Nanobody design against a Streptomycetaceae anti-sigma factor antagonist

The target was an anti-sigma factor antagonist from Streptomycetaceae, possibly a single domain of it. The site was a largely helical surface bordered by loops, with both hydrophobic and polar side chains. All structures and binding outcomes here were computed, and none was measured.

Target sequence: MTDDIELTLTATPGPAAVATVTGEIDLHTAPGLRTRALELIDQGHHHLILDLSGVGFCDSAGLSALIGIWHGAQAAGGSLALAAVPDRLMRMLTLTGVDSLLPHYPSTADALSAHQGAPDAA

Starting nanobody (VHH): QVQLVESGGGLVQPGGSLRLSCAASGFTFGILTMGWYRQAPGKQRELVARFFPDIATEYADSVKGRFTISGDNAKNTVYLQMNSLKPEDTAVYYCNAVIATDDGGPLLTQYWGQGTQVTVSS

Predicted structure:
Amino acid sequence: MTDDIELTLTATPGPAAVATVTGEIDLHTAPGLRTRALELIDQGHHHLILDLSGVGFCDSAGLSALIGIWHGAQAAGGSLALAAVPDRLMRMLTLTGVDSLLPHYPSTADALSAHQGAPDAA
Amino acid sequence: QVQLVESGGGLVQPGGSLRLSCAASGFTFGILTMGWYRQAPGKQRELVARFFPDIATEYADSVKGRFTISGDNAKNTVYLQMNSLKPEDTAVYYCNAVIATDDGGPLLTQYWGQGTQVTVSS
């Protein structure tokens, strides 16, 4: 089984949750990542921030999973934001246009600041 | 070799409609995004609409409510239905696709069609 990814809930300040992703997001790991992230949202962490600083690799399946998590968060009335996106992954997001779809911030602190100042998208 | 073939451009009166299509071929791995950009003389190329297969669509503010992007994934084809056309929509319309160029790797390549002229004039 491809176990080269971890999703760890690392903070729950206020209504937001920060989860750290470590490893590779590819065809084998992306479905599990999506499922675990959506479970956090279903458990009440409706405003999820993914810290991607530990992501070493992401392919097209990984990008699709991130979009799928975003879509599921929107359906639950919540939100998804990305934090600390590595330079190579940011270039993939920009090339595909995914960066215009998914909010992204230099750090989790920046992502949390943006959430604290904004109401839920209703 | 990857090819994007556009069709459907032409001359139309204000208030009229056109349907553009773009078929992608010559690739082995998945298409992450397809879309339409346009460029009027003396202006920068701008996004019109973007299609994330089976996930989402995105539109420039200037075309929302008038243009609809859709796709036929079985044919690797994207369509742009343009209704209520205005003289300001006059431009060369370019198909764009971002496609994975290796199996399971991070290599993404952007491809452009040759462009199709849309002219809205009385």
């Amino acid at each position: 089984m491809t176990d080269d990814i971890e999703l760890t809930l690392t903070a729950t300040p206020g209504p937001a949750a920060v989860a750290t992703v470590t490893g590779e997001i590819d065809l084998h790991t992306a479905p599990g990542l999506r499922t675990r992230a959506l479970e956090l949202i279903d458990q009440g962490h409706h405003h999820l921030i993914l810290d991607l600083s530990g992501v070493g690799f992401c392919d097209s399946a990984g990008l699709s999973a991130l979009i799928g998590i975003w879509h599921g968060a929107q359906a639950a009335g919540g939100s998804l934001a990305l934090a600390a996106v590595p330079d190579r992954l940011m270039r993939m997001l920009t090339l595909t246009g995914v960066d215009s779809l998914l909010p992204h911030y230099p750090s989790t602190a920046d992502a949390l600041s943006a959430h604290q100042g904004a109401p839920d998208a209703a | 070799q990857v090819q994007l073939v556009e069709s459907g451009g032409g001359l139309v009166q204000p208030g009229g409609s056109l349907r553009l299509s773009c078929a992608a071929s010559g690739f082995t791995f998945g298409i992450l995004t397809m879309g339409w950009y346009r460029q009027a003389p003396g202006k920068q190329r701008e996004l019109v609409a973007r299609f994330f297969p089976d996930i989402a669509t995105e539109y420039a503010d200037s075309v929302k409510g008038r243009f609809t992007i859709s796709g036929d994934n079985a044919k690797n084809t994207v369509y742009l239905q343009m209704n209520s056309l205005k003289p300001e929509d006059t431009a060369v319309y370019y198909c764009n696709a971002v496609i994975a160029t290796d199996d399971g790797g991070p290599l993404l390549t952007q491809y452009w069609g040759q462009g199709t002229q849309v002219t809205v004039s009385s």

Numbering runs sequentially along each chain, without an antibody scheme. At the start, the binder's CDR1 lay against target Ser60 and Thr96, its CDR2 against Ile67, Gly97, Val98, Ser100 and Leu101, and its CDR3 against Phe57, Met92, Leu95 and Thr96. Each step made replacements in the binder and was compared with the baseline, the best design up to that point.

Step 1. Thr33→Gln + Gly104→Tyr gave a predicted loss. Binder Thr33 had rested on target Thr96 and hydrogen-bonded to its backbone, while Gly104 had only grazed target Phe57 and Asp59. The variant could not be placed reliably. Glutamine may have been too long for that close hydrogen bond, though the added tyrosine could also have been responsible.

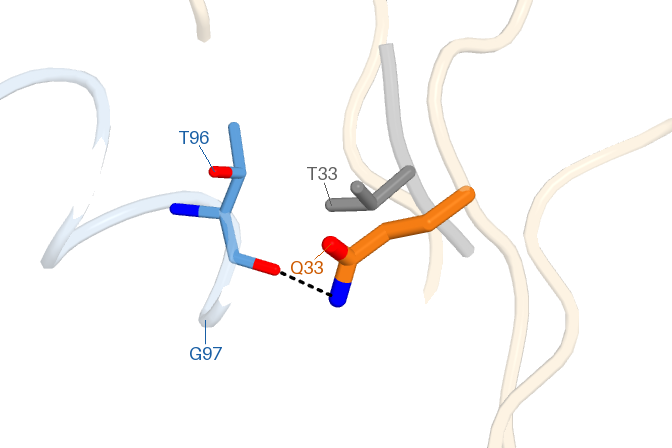
Thr33→Gln is shown near target Thr96 and Gly97, with the old side chain gray, the new one orange and target residues blue. In every panel, a dashed line is a polar contact in that particular model; only those that persist from model to model count as bonds in the text.

Step 2. Thr33→Ser + Gly105→Ala scored below the baseline. Serine kept a hydroxyl but lacked the threonine methyl group, which may have helped seat the binder on target Thr96. Gly105 had just brushed target Asp59. The predicted pose was uncertain, and neither replacement could be singled out.

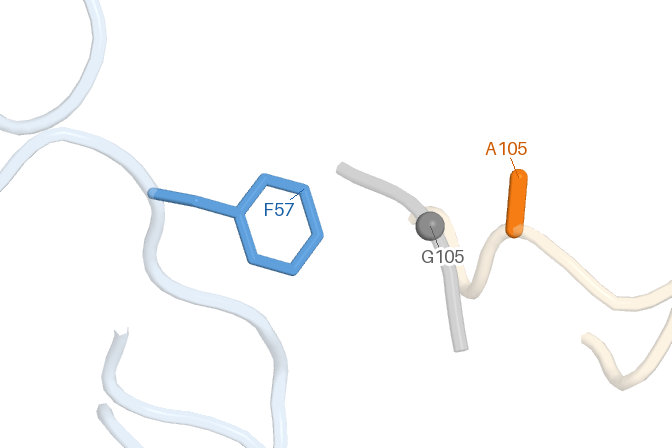
Gly105→Ala is shown with target Phe57.

Step 3. Ile55→Leu + Glu58→Gln was predicted to be tolerated, with little change, and the baseline stayed. Leucine kept the packing on target Ile67 and also reached Ser64. Glutamine preserved the hydrogen bond to target Ser100, suggesting that this bond needed no charge. Elsewhere, binder Arg50 gained a hydrogen bond to the target Thr96 backbone, while binder Thr33 lost its packing on that residue.

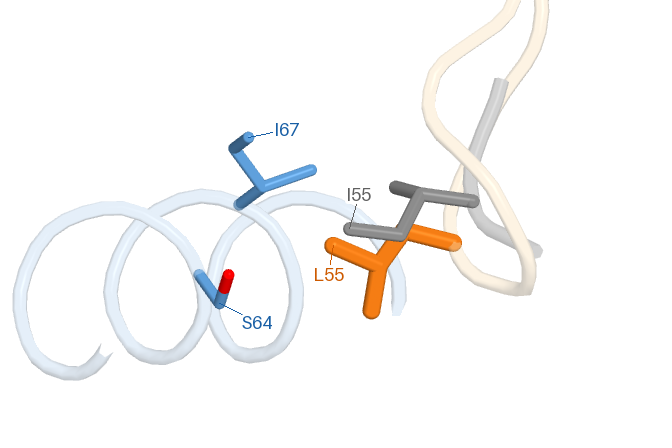
Ile55→Leu is shown beside target Ser64 and Ile67.

Step 4. Phe52→Tyr + Leu108→Val was inferior by the score, and no dependable pose emerged. Binder Phe52 had covered target Gly97, Val98 and Leu101, and Leu108 had lain against target Met92 and Leu95. A hydroxyl may have suited the first nonpolar patch poorly, or valine may have fallen short of the second.

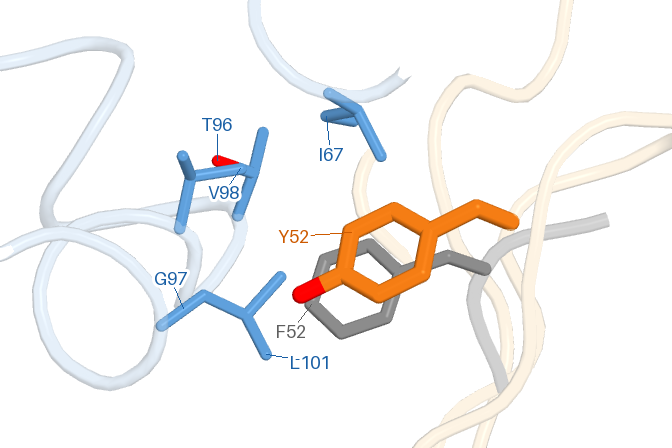
Phe52→Tyr is shown among target Ile67, Thr96, Gly97, Val98 and Leu101.

Step 5. With Gly30→Arg + Leu107→Asp, the modelled interface improved, and both replacements entered the baseline. Neither original residue had made a steady contact. The long arginine in CDR1 reached target Ser64 and hydrogen-bonded to it, whereas Asp107 had no stable partner in this model. The new bond was a plausible cause, but the pair was not tested separately.

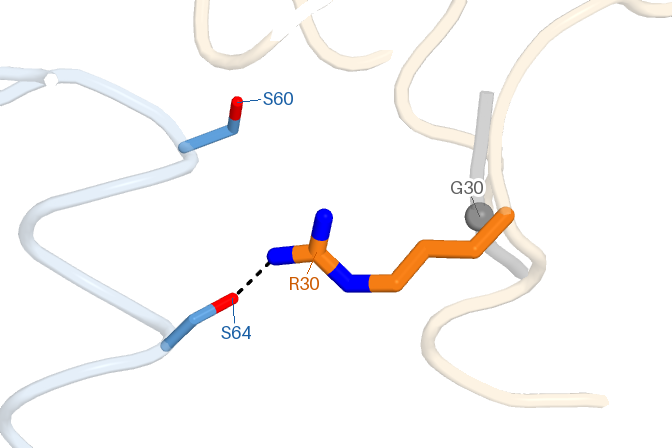
Gly30→Arg is shown near target Ser60 and Ser64, with the old binder laid onto the new pose.

Step 6. Leu32→Ala + Gly104→Arg brought a large predicted loss and left the pose unresolved. Binder Leu32 had packed against target Thr96, and alanine removed most of that side chain. Gly104 had lightly touched target Asp59. As in step 1, a bulky residue there accompanied a loss, so the loop may have needed glycine's small size or flexibility.

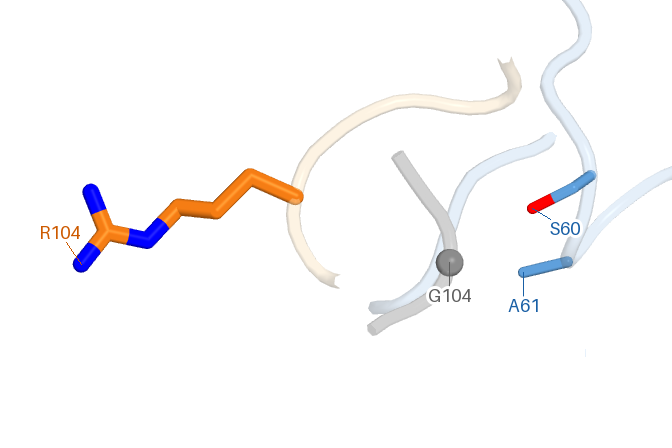
Gly104→Arg is shown near target Ser60 and Ala61, with the variant laid onto the earlier pose.

Step 7. Asp102→Tyr + Gly105→Ser produced a large predicted gain and became the baseline. Gly105 had only skimmed target Asp59 and Ser60. Ser105 hydrogen-bonded to Ser60 through both its backbone and its hydroxyl, probably anchoring CDR3. Tyr102 just touched Ser60, where aspartate had made no steady contact, so its share was unclear. Binder Ile55 also gained packing on target His71, and binder Asp103 on target Leu27.

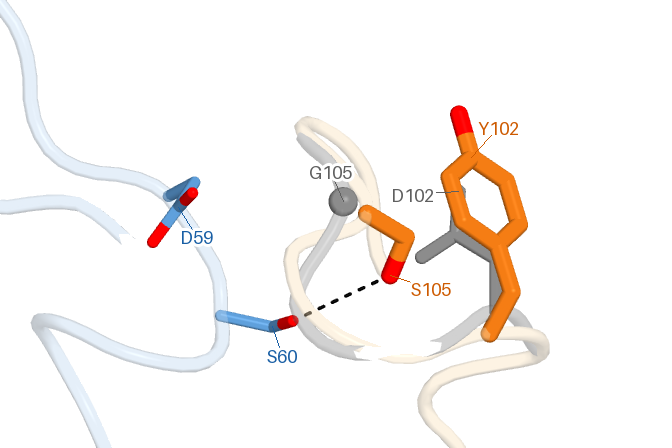
Gly105→Ser and Asp102→Tyr are shown with target Asp59 and Ser60.

Step 8. Phe52→Asn + Val98→Asp was predicted to be severely damaging. Asn52 made no steady contact in place of the ring's packing on target Gly97, Val98 and Leu101. The binder's own Val98 had lain on target Leu95 and Thr96; as aspartate, it touched and hydrogen-bonded to target Ser60 in a different pose. Making both hydrophobic residues polar probably undermined the original arrangement.

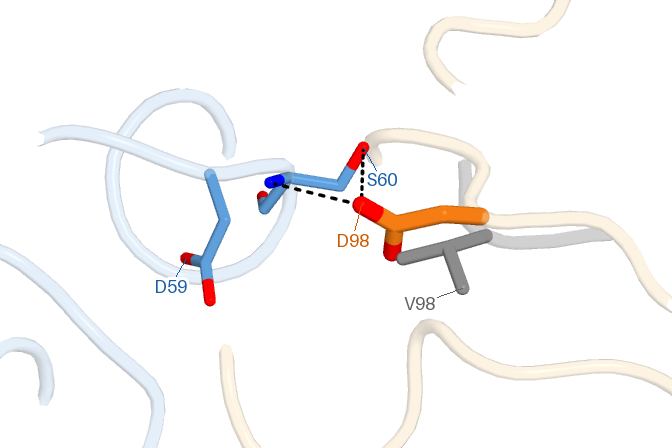
Binder Val98→Asp is shown near target Asp59 and Ser60, with the old binder laid onto the new pose.

Step 9. Arg50→Asn + Asp103→Ala scored far below the baseline. Binder Arg50 had packed on target Gly97, and Asp103 on target Leu27. Both replacements were shorter and uncharged and may have left those surfaces uncovered, but the model was too uncertain to show this.

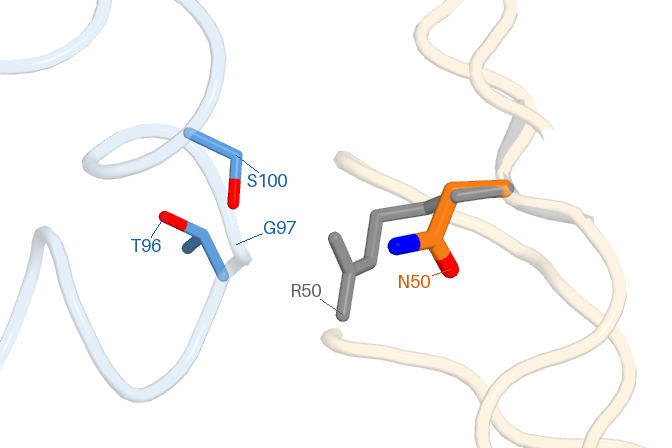
Arg50→Asn is shown near target Thr96, Gly97 and Ser100, with the variant laid onto the earlier pose.

Step 10. The modelled interface deteriorated with Asp54→Ser + Ser105→Val. Position 54 grazed target His71 both before and after. Valine kept the backbone hydrogen bonds to target Ser60 but had no hydroxyl for the side-chain bond. That missing bond was the likelier explanation, although the replacement at 54 could have contributed.

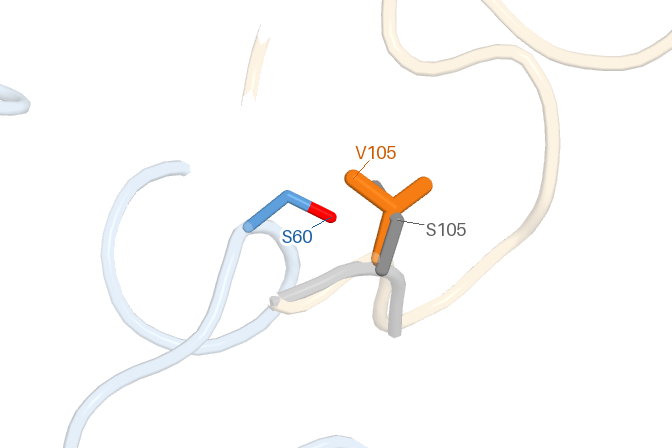
Ser105→Val is shown beside target Ser60.

Step 11. Asp54→Thr + Ser105→Phe led to a large predicted loss. Thr54 lost the faint contact with target His71. Phe105 packed on target Phe57 and Arg88 but gave up serine's hydrogen bonds to Ser60, which binder Arg30 now engaged instead. Binder Phe52, Ile55 and Asp103 lost their packing on target Gly97, Trp70 and Leu27, respectively. The aromatic contact apparently could not make up for this.

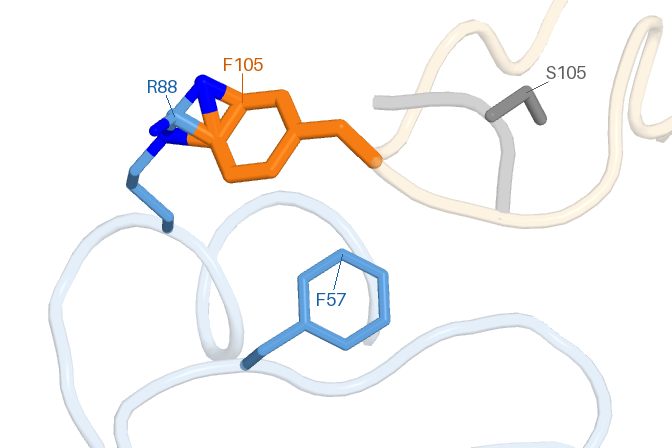
Ser105→Phe is shown with target Phe57 and Arg88, with the old binder laid onto the new pose.

Step 12. Arg30→Thr + Pro106→Glu was markedly inferior by the score. Arg30 had only brushed target Ser64 in this baseline, and threonine made no steady contact. Pro106 had packed on target Phe57, with its backbone hydrogen-bonded to Arg88. Glutamate instead bonded to target Ser60 and sat near Asp59, where the like charges probably repelled. The pose shifted, and binder Ile55 left target Trp70 and His71 while gaining contact with Ser64.

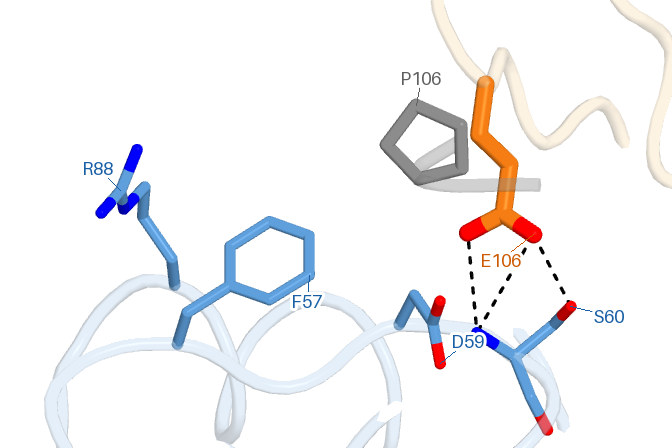
Pro106→Glu is shown among target Phe57, Asp59, Ser60 and Arg88.

Step 13. Ser105→Gly + Asp107→Leu, which restored two starting residues, scored far below the baseline. Glycine barely reached target Asp59 and Ser60, and the hydrogen bonds disappeared. Asp107 had by this stage formed a salt bridge with target Arg88, whereas leucine found no steady partner. Tyr102 was still present, so it did not sustain the predicted gain without these polar residues.

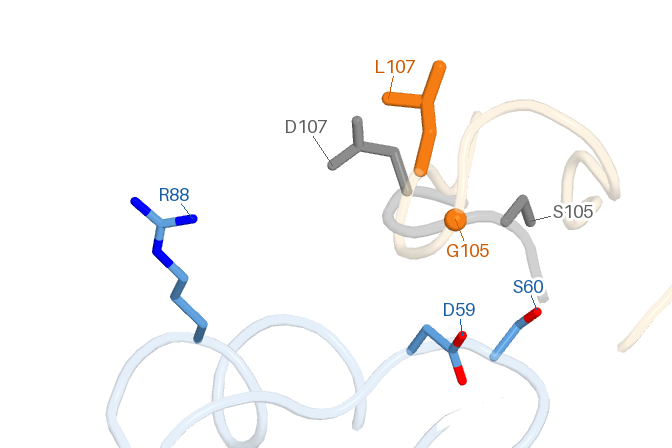
Ser105→Gly and Asp107→Leu are shown with target Asp59, Ser60 and Arg88.

Step 14. Asp54→Gly + Asp107→Asn was predicted to be highly damaging, with no trustworthy pose. Asparagine resembled aspartate in size but lacked the charge for a salt bridge with target Arg88. Asp54 had barely met target His71, though glycine could have loosened CDR2. The result was consistent with a need for charge at 107 without proving it.

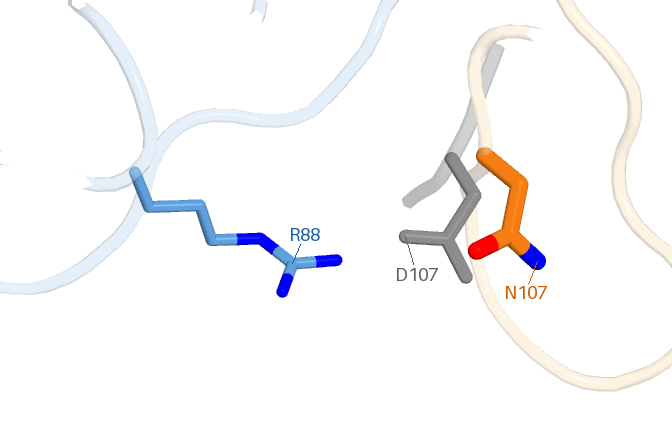
Asp107→Asn is shown near target Arg88, with the variant laid onto the earlier pose.

Step 15. A large predicted loss followed Glu58→Ser + Pro106→Tyr, and the binder's placement became uncertain. Serine may have been too short to reach target Ser100, as glutamate and glutamine had. Tyrosine removed the proline ring that had rested on target Phe57 and perhaps held CDR3 in shape.

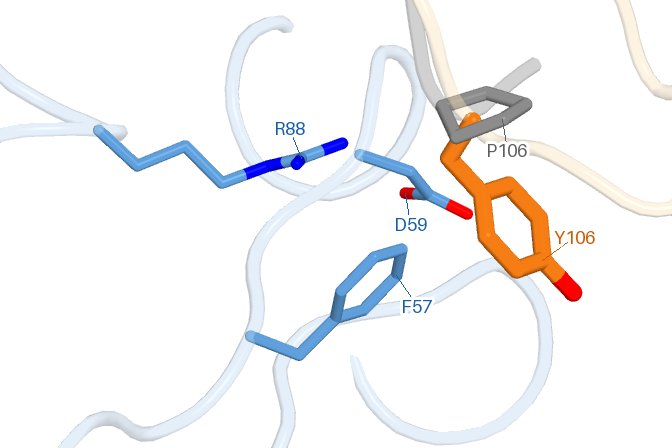
Pro106→Tyr is shown with target Phe57, Asp59 and Arg88.

Step 16. Ser105→Arg + Leu108→Glu scored well below the baseline and gave no credible pose. A long, charged side chain replaced the small serine bonded to target Ser60, and a carboxylate replaced the leucine lying on target Met92. Either could have been a poor fit, the first for its bulk and the second for its charge.

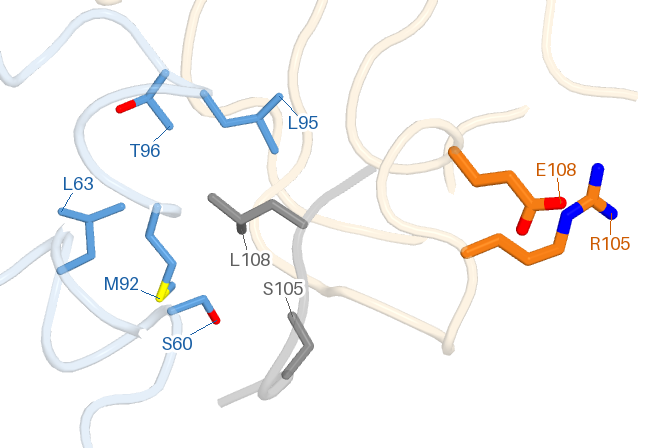
Leu108→Glu and Ser105→Arg are shown near target Ser60, Leu63, Met92, Leu95 and Thr96, with the variant laid onto the earlier pose.

Step 17. With Leu32→Phe + Leu108→Tyr, the modelled interface deteriorated sharply. Phe32 kept leucine's contact with target Thr96 and added Leu63, Ser64, Ile67 and Val98. Tyr108 kept target Met92 and added Ser60, Leu63 and Thr96. However, binder Thr33 lost its packing on target Thr96, and Ile55 on target His71. The rings may have displaced their neighbours, but the contacts did not fully explain the loss.

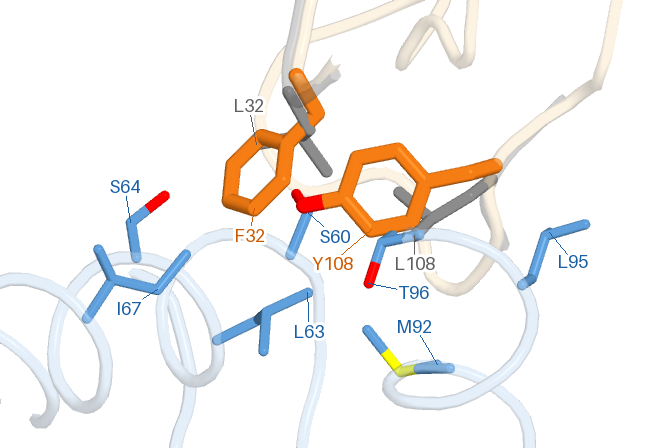
Leu108→Tyr and Leu32→Phe are shown among target Ser60, Leu63, Ser64, Ile67, Met92, Leu95 and Thr96.

The best design came from step 7 and carried Gly30→Arg + Asp102→Tyr + Gly105→Ser + Leu107→Asp. It scored far above the start, and its predicted interface was moderately confident.

Final nanobody: QVQLVESGGGLVQPGGSLRLSCAASGFTFRILTMGWYRQAPGKQRELVARFFPDIATEYADSVKGRFTISGDNAKNTVYLQMNSLKPEDTAVYYCNAVIATYDGSPDLTQYWGQGTQVTVSS

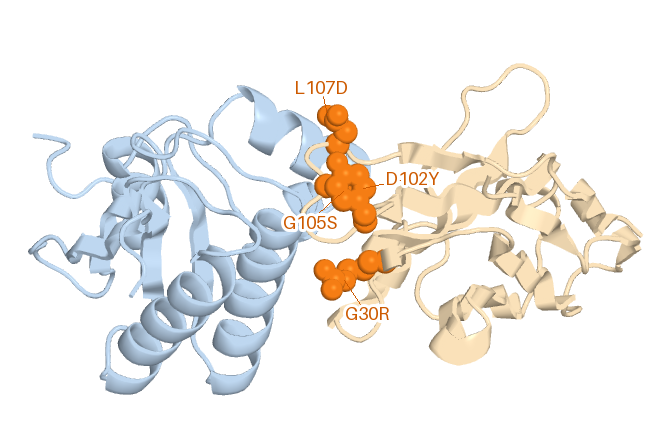
The final complex is shown with the target pale blue, the binder pale orange and the side chains that differ from the start as orange spheres.

The predictions favored a hydrophobic core with well-placed polar contacts beside it, though paired replacements left individual preferences as inferences. The core used an aromatic binder Phe52 on target Gly97, Val98 and Leu101, and an aliphatic Ile55 on target Ile67, Trp70 and His71. Binder Leu32, Thr33, Val98 and Leu108 covered the target helix bearing Met92, Leu95 and Thr96, with Thr33 also bonding to its backbone.

In CDR3, the predictions favored a small hydroxyl-bearing residue at 105 for target Ser60, proline at 106 against target Phe57, and a negative charge at 107 for target Arg88. In CDR2, a long polar side chain at 58 reached target Ser100. Glutamine there and leucine at 55 were tolerated together.

The predictions disfavored polar residues in the core, bulk at 104 or 105, an acid near target Asp59, and either shrinking or enlarging the leucines at 32 and 108. Extra packing did not reliably help when established contacts were lost along with it.